# Mutating a minibinder against D-ribose pyranase

The target was D-ribose pyranase from Pseudomonas putida.

Target sequence: MKKTALLNIALSRTIAGLGHGDILVIGDAGLPVPPGVELIDLALTPGIPDFASVLRAVLSEMQVERHVLAEEMQKVVPPGLVEIERLRGKLGKREWLSHEQFKVLSRSARAVVRTGECQPYSNIALIAGVTF

Starting minibinder: MSLAEKFMEFVEKEIFKKDKKIQENWFKVFKNIPKEIFILLFIEFVVNNYGEEKFKELDTPEKKKELLELFEKYFKELEKERQ

Co-folded model of the target and the binder:
Amino acid sequence: MKKTALLNIALSRTIAGLGHGDILVIGDAGLPVPPGVELIDLALTPGIPDFASVLRAVLSEMQVERHVLAEEMQKVVPPGLVEIERLRGKLGKREWLSHEQFKVLSRSARAVVRTGECQPYSNIALIAGVTF
Amino acid sequence: MSLAEKFMEFVEKEIFKKDKKIQENWFKVFKNIPKEIFILLFIEFVVNNYGEEKFKELDTPEKKKELLELFEKYFKELEKERQ
């Protein structure tokens, strides 16, 4: 059994394969997944798993140099943004995009991780860094 | 006026007075999240959306404490008016 918080096979495999600058998106249940981008669908039912729980599990394994949030999240302030701020030290440099620009960015993602989160704009793009 | 007082004056006049939906949303946020996180998120919101770079200097414990006291007073008065 794995010793870390991250048990999911597909997510573990994807993180292990990330190169410097690769993008992993964690999104709410409603975030569109672009054609040709791998979907890692964790959504079981509304609210499960929540965005914050998935983010914590990913950050237990992924080195992140910067992250991207939608500007609309600042206006809604979903619970996921509170957890993002608690995790701020693991997320590197922050960039804000419009939600439409965020969706364009997601076309370049290595994968989109779909959560059961139902609060709107609960999405983050994580850009992989190096440990060296 | 202190930087925290200037910030609160700007927020009242240029943000909350001009858009009551923004005021209401941040009032709900203030009631429902840790105060230390509220201040960080709100300062960033103002800087990012209104371009007030000088307010990044509020990010010291002393200035954040003063600003929280001003927000508590402001939202207490707002809540009183709604009764």

None of these binders was made or tested, so all structures and binding effects are predictions.

## Glu44→Gly

Binder Glu44, on helix 3, formed a salt bridge with target Arg94, hydrogen-bonded to and packed against target Trp96, and sat near the like charge of target Glu85. Relative to the starting design, glycine here lowered the predicted affinity sharply.

The candidate had no reliable bound arrangement. Losing the side chain probably cost far more than relief from charge repulsion could repay, and glycine may also have weakened the helix.

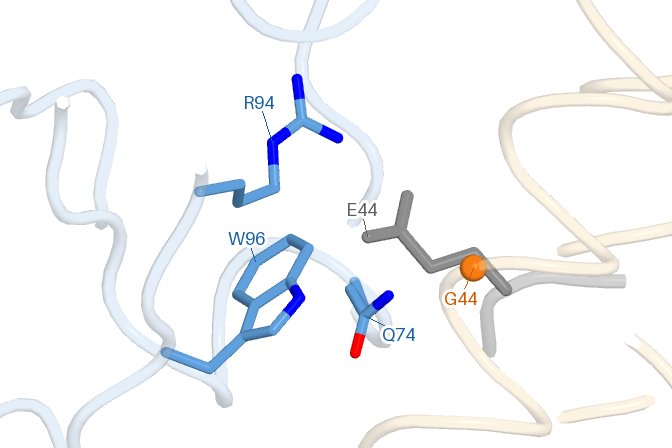
Glu44→Gly, with the old side chain in gray, the new residue in orange, and target Gln74, Arg94 and Trp96 in blue. In every panel, a dashed line is a polar contact in that particular model; a bond that most other predictions lack is treated as absent in the text.

## Trp26→Leu/Leu41→Tyr

Binder Trp26, on helix 2, rested against target Val77, while binder Leu41, on helix 3, touched target Leu81 and Glu85. With both mutations introduced, the predicted affinity fell steeply.

No convincing complex emerged. Leucine may have left a gap where the indole had been, or tyrosine may have crowded the target helix, but the pair could not separate those explanations.

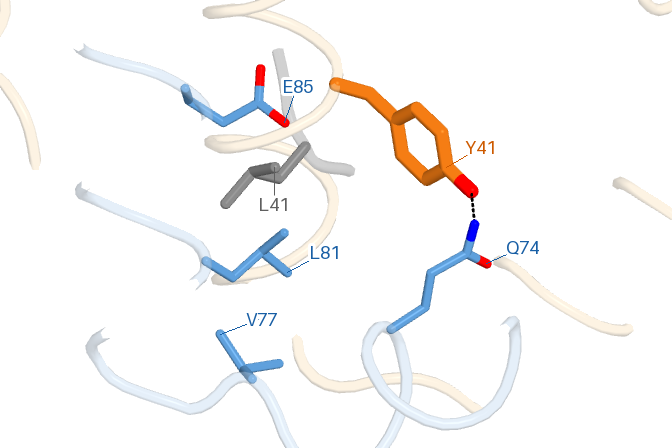
Leu41→Tyr with target Gln74, Val77, Leu81 and Glu85.

## Arg82→Lys

Binder Arg82, on helix 5, had no lasting contact with the target. The computed verdict on lysine was roughly neutral for binding, and the starting design remained the current lead.

Lysine did not engage the target either. Keeping the same charge away from the interface presumably changed little.

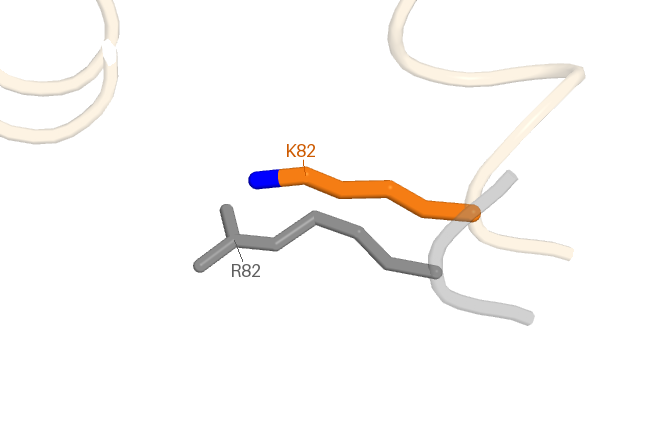
Arg82→Lys, with no target residue near enough to show.

## Asn49→Gln

Binder Asn49, on helix 3, hydrogen-bonded to target Gln74. Relative to the current lead, glutamine raised the predicted affinity, and the mutation was carried forward.

Gln49 kept that bond, added one to the backbone of target Glu71, and lay against target Gln74 and Lys75. Its extra methylene probably supplied the reach. Elsewhere, binder Ile22 met target Lys75 and binder Trp26 hydrogen-bonded to the backbone of target Gln74, although binder Ile37 lost touch with target Val82.

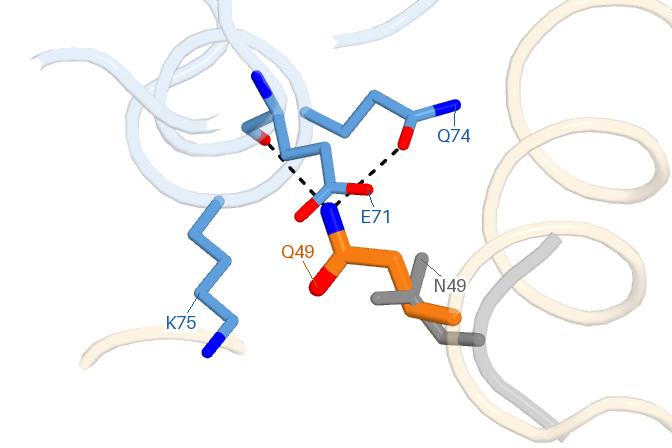
Asn49→Gln with target Glu71, Gln74 and Lys75.

## Gln49→Met

Methionine replaced the binder's new Gln49, which linked target Glu71, Gln74 and Lys75. With this mutation in place, the modelled affinity dropped far below that of the current lead.

Met49 only leaned on target Glu71. Methionine is similar in length to glutamine but lacks the amide, which suggested that the position needed hydrogen bonding as well as reach.

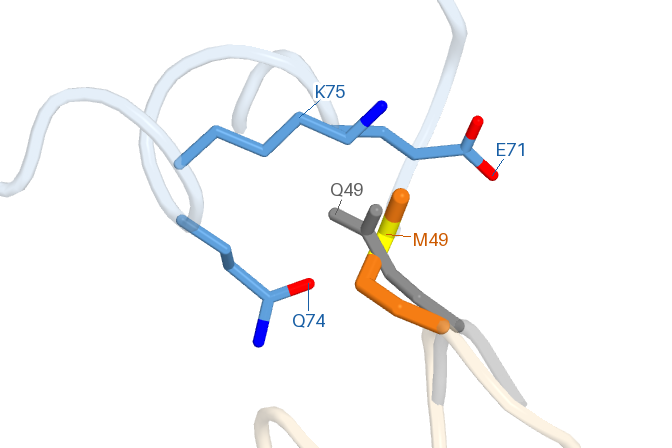
Gln49→Met with target Glu71, Gln74 and Lys75.

## Trp26→Leu/Gln49→Asn

Binder Trp26 touched target Val77 and bonded to the backbone of target Gln74, while binder Gln49 engaged target Glu71, Gln74 and Lys75. Changing both was predicted to be strongly destabilizing for binding.

The candidate could not be placed on the target with confidence. It amounted to the starting design plus Trp26→Leu, and since that design did have a defined interface, the tryptophan appeared to matter. Giving up glutamine probably added to the loss.

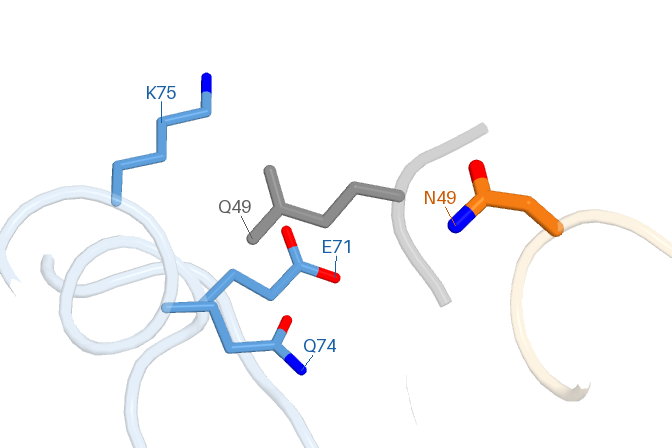
Gln49→Asn, overlaid on the earlier design's pose, with target Glu71, Gln74 and Lys75.

## Phe45→Ile

Binder Phe45, on helix 3, lay against target Gln74. Compared with the current lead, isoleucine lowered the predicted affinity.

Ile45 still touched Gln74, but the binder shifted. Its Asn25 moved a hydrogen bond from the backbone of target Lys75 to that of Val76 and met target Val77, which binder Val29 no longer reached. Binder Trp26 traded its bond to target Gln74 for packing. The flat aromatic ring may have helped seat the binder in a way that a smaller, branched side chain could not.

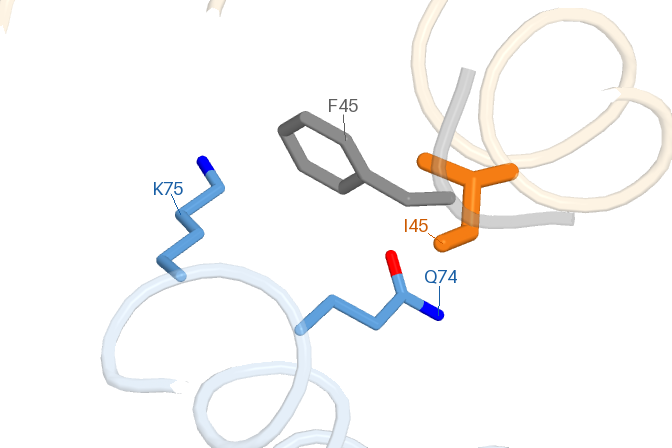
Phe45→Ile with target Gln74 and Lys75.

## Val29→Trp

Binder Val29, on helix 2, made a hydrophobic contact with target Val77. With tryptophan introduced, the computed affinity fell a long way.

No dependable binding mode was found. The indole was probably too large for a space that had accommodated valine.

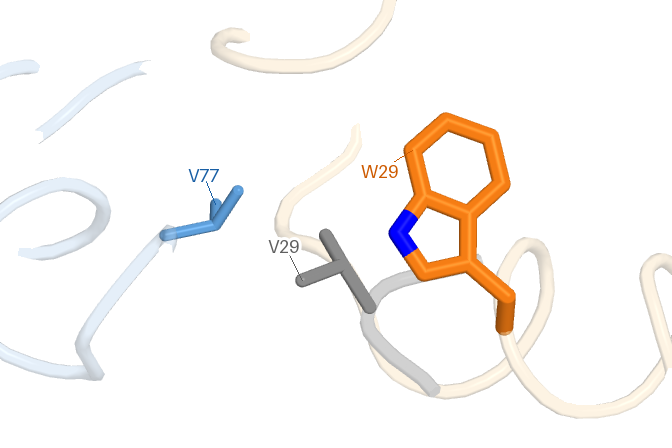
Val29→Trp, overlaid on the earlier design's pose, with target Val77.

## Gln23→Glu/Arg82→Lys

Neither binder Gln23, on helix 2, nor binder Arg82 touched the target consistently. The predicted verdict on the pair was heavily destabilizing for binding.

The candidate had no well-defined place on the target, and the contacts did not explain why. Arg82→Lys alone had been neutral in the starting design, so the new negative charge at position 23 was the likelier cause.

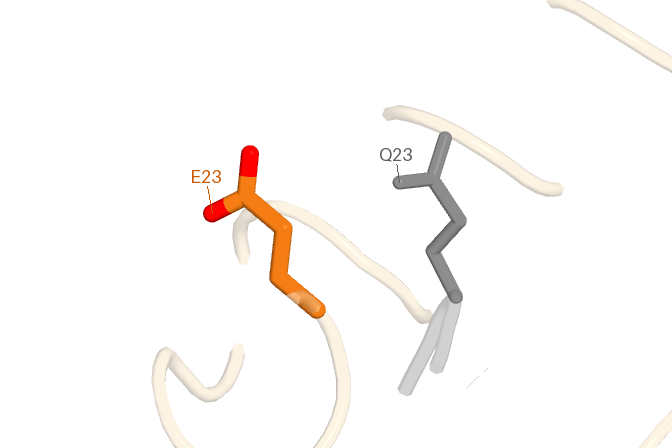
Gln23→Glu, overlaid on the earlier design's pose, with no target residue near enough to show.

## Glu44→Trp

In the current lead, binder Glu44 paired with target Arg94 and rested on target Trp96, close to target Glu85. Against that lead, tryptophan greatly reduced the expected affinity.

As with glycine, no reliable complex formed. Both a tiny and a bulky neutral residue had fared poorly, pointing to the lost salt bridge, though crowding could also have contributed here.

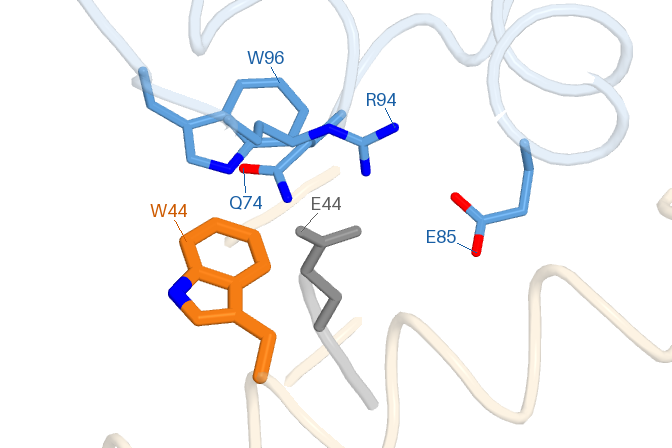
Glu44→Trp, overlaid on the earlier design's pose, with target Gln74, Glu85, Arg94 and Trp96.

## Pro34→Leu/Gln49→Glu

Binder Pro34, in a loop, only grazed target Arg86, whereas binder Gln49 hydrogen-bonded to target Gln74 and the Glu71 backbone. With both replaced, the predicted affinity fell sharply.

The bound arrangement became uncertain. Glutamate cannot donate hydrogen bonds as an amide does and might be repelled by target Glu71, while removing proline might loosen the loop. Neither mutation could be singled out.

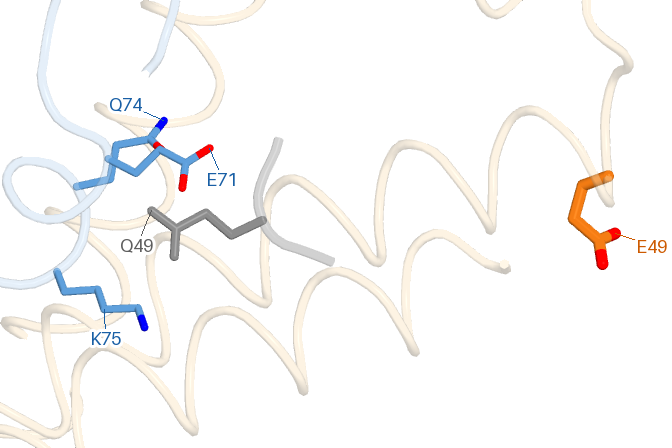
Gln49→Glu, overlaid on the earlier design's pose, with target Glu71, Gln74 and Lys75.

## Glu44→Asp

This mutation shortened binder Glu44, the partner of target Arg94 and Trp96, while keeping its charge. The change was computed to be destabilizing for binding, though less severely than glycine or tryptophan.

Asp44 kept the salt bridge and was no longer close to target Glu85, but it lost the packing against Trp96. Charge apparently did only part of the job, with glutamate's length supplying the rest.

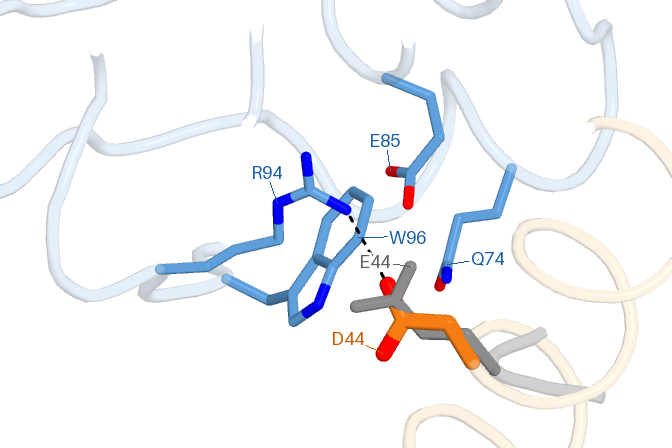
Glu44→Asp with target Gln74, Glu85, Arg94 and Trp96.

## Ile22→Gln

Binder Ile22, on helix 2, sat against target Lys75. Relative to the current lead, glutamine lowered the predicted affinity.

Gln22 only brushed the lysine. Binder Trp26 lost its hydrogen bond to target Gln74 and binder Gln49 its packing there, although binder Ile37 regained target Val82. A hydrophobic residue probably suited the lysine's aliphatic stem better than an amide did.

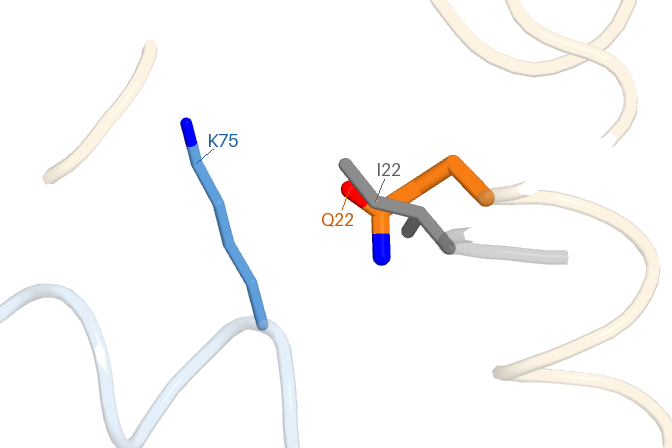
Ile22→Gln with target Lys75.

## Leu40→Asn/Lys54→Glu

Binder Leu40, on helix 3, had only marginal contact with target Glu85 in the current lead, and binder Lys54, on helix 4, had no regular target partner. With these mutations introduced, the predicted affinity rose, and both were carried forward.

Asn40 likewise just skimmed Glu85, Glu54 found no partner, and binder Gln49 stopped packing against target Gln74. The contacts did not account for the gain, and neither mutation was tried alone.

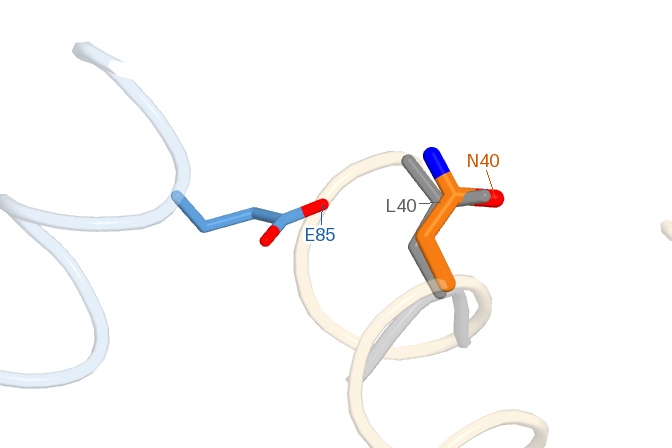
Leu40→Asn with target Glu85.

## Phe45→Glu

Binder Phe45 still rested on target Gln74 in the new lead. The modelled verdict on glutamate was strongly destabilizing for binding.

No credible bound structure remained. Isoleucine had at least preserved the packing, so this position seemed to need a nonpolar surface and to tolerate charge poorly.

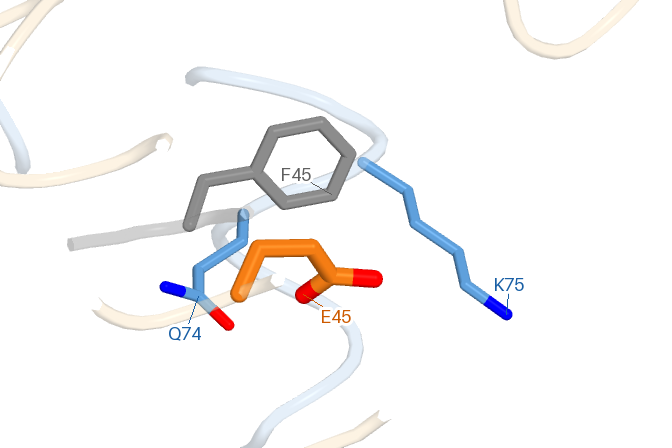
Phe45→Glu with target Gln74 and Lys75.

## Gln49→Asn

Binder Gln49, hydrogen-bonded to target Gln74 and the Glu71 backbone, was this time reverted on its own. Compared with the current lead, the predicted affinity was much lower.

Asn49 held on to Gln74 but missed Glu71. This supported the inference that glutamine's advantage lay in reaching the target backbone.

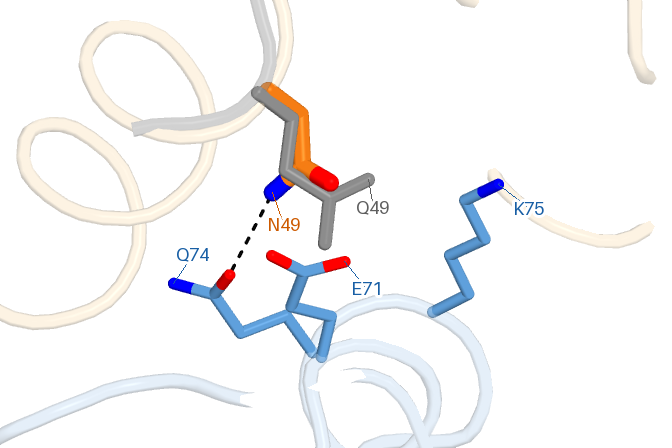
Gln49→Asn with target Glu71, Gln74 and Lys75.

## Ile33→Glu

Binder Ile33, in the loop between helices 2 and 3, touched target Val82. With glutamate introduced, the predicted affinity rose, and this candidate became the current lead.

Glu33 kept the Val82 contact and added a salt bridge to target Arg86. Its methylenes probably stood in for isoleucine while its carboxylate reached the nearby positive charge. Binder Asn25 also gained a hydrogen bond to the backbone of target Val76 and contact with Val77, and binder Trp26 settled against target Gln74.

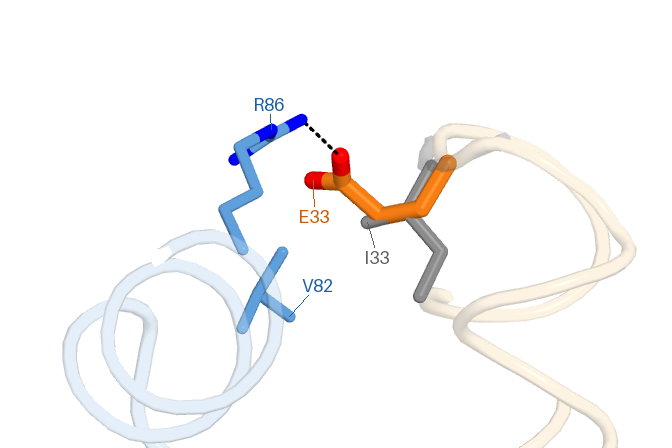
Ile33→Glu with target Val82 and Arg86.

## Leu41→Lys

Binder Leu41 packed against target Leu81 and Glu85. Lysine here was predicted to be severely destabilizing for binding, so the current lead stood.

The candidate had no trustworthy pose. Any attraction to Glu85 was probably outweighed by the cost of burying a charge beside Leu81.

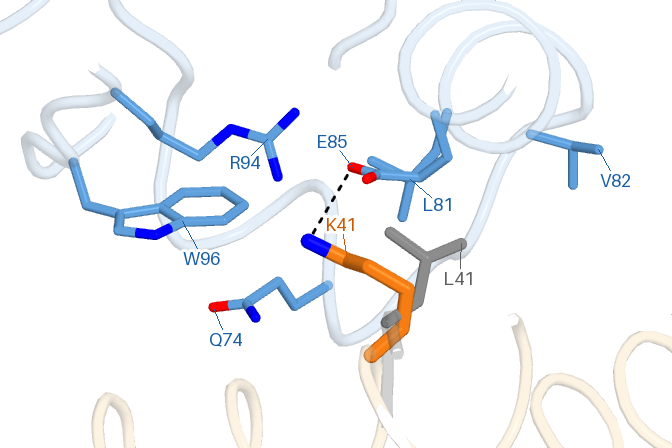
Leu41→Lys with target Gln74, Leu81, Val82, Glu85, Arg94 and Trp96.

## The resulting design and what the target favored

The best design overall carried Ile33→Glu/Leu40→Asn/Asn49→Gln/Lys54→Glu. Its predicted binding was far better than that of the starting design, and its interface was modelled with confidence.

Final sequence: MSLAEKFMEFVEKEIFKKDKKIQENWFKVFKNEPKEIFINLFIEFVVNQYGEEEFKELDTPEKKKELLELFEKYFKELEKERQ

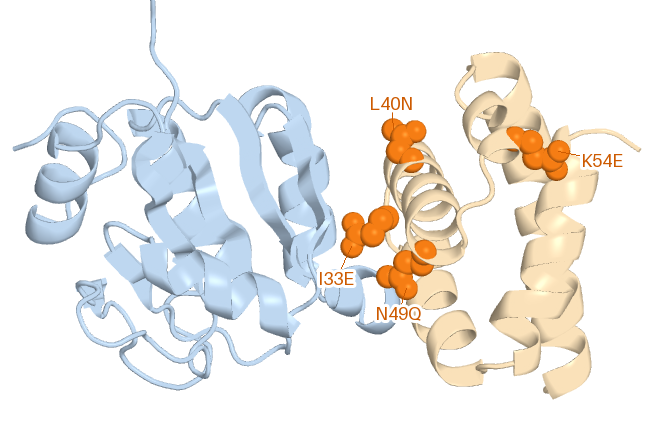
The whole final complex, with the target in pale blue, the binder in pale orange, and side chains that differ from the start as orange spheres.

On binder helix 3, the predictions favored leucine at 41 against target Leu81, glutamate at 44 to reach both target Arg94 and Trp96, and phenylalanine at 45 against target Gln74 and Lys75. Position 49 did best with glutamine, an amide long enough to link target Gln74 and the Glu71 backbone. Binder Ile37 (against target Val82, Glu85 and Arg86) and binder Asn48 (with target Gln74 and Trp96) completed this face but were never varied.

On helix 2, they favored hydrophobic Ile22 against target Lys75, a compact residue at 29 and, on less direct evidence, Trp26 against target Gln74 and Val77. Binder Asn25, also never varied, bonded to the target backbone at Lys75 and Val76. In the following loop, glutamate at 33 combined packing on target Val82 with a salt bridge to Arg86.

The predictions disfavored shortening residues 44 or 49 or removing their polar ends, adding bulk at 29, and placing lysine at 41, glutamate at 45 or, probably, glutamate at 23. The gains that could be explained came from side chains that kept an existing contact while reaching a further polar partner on the target.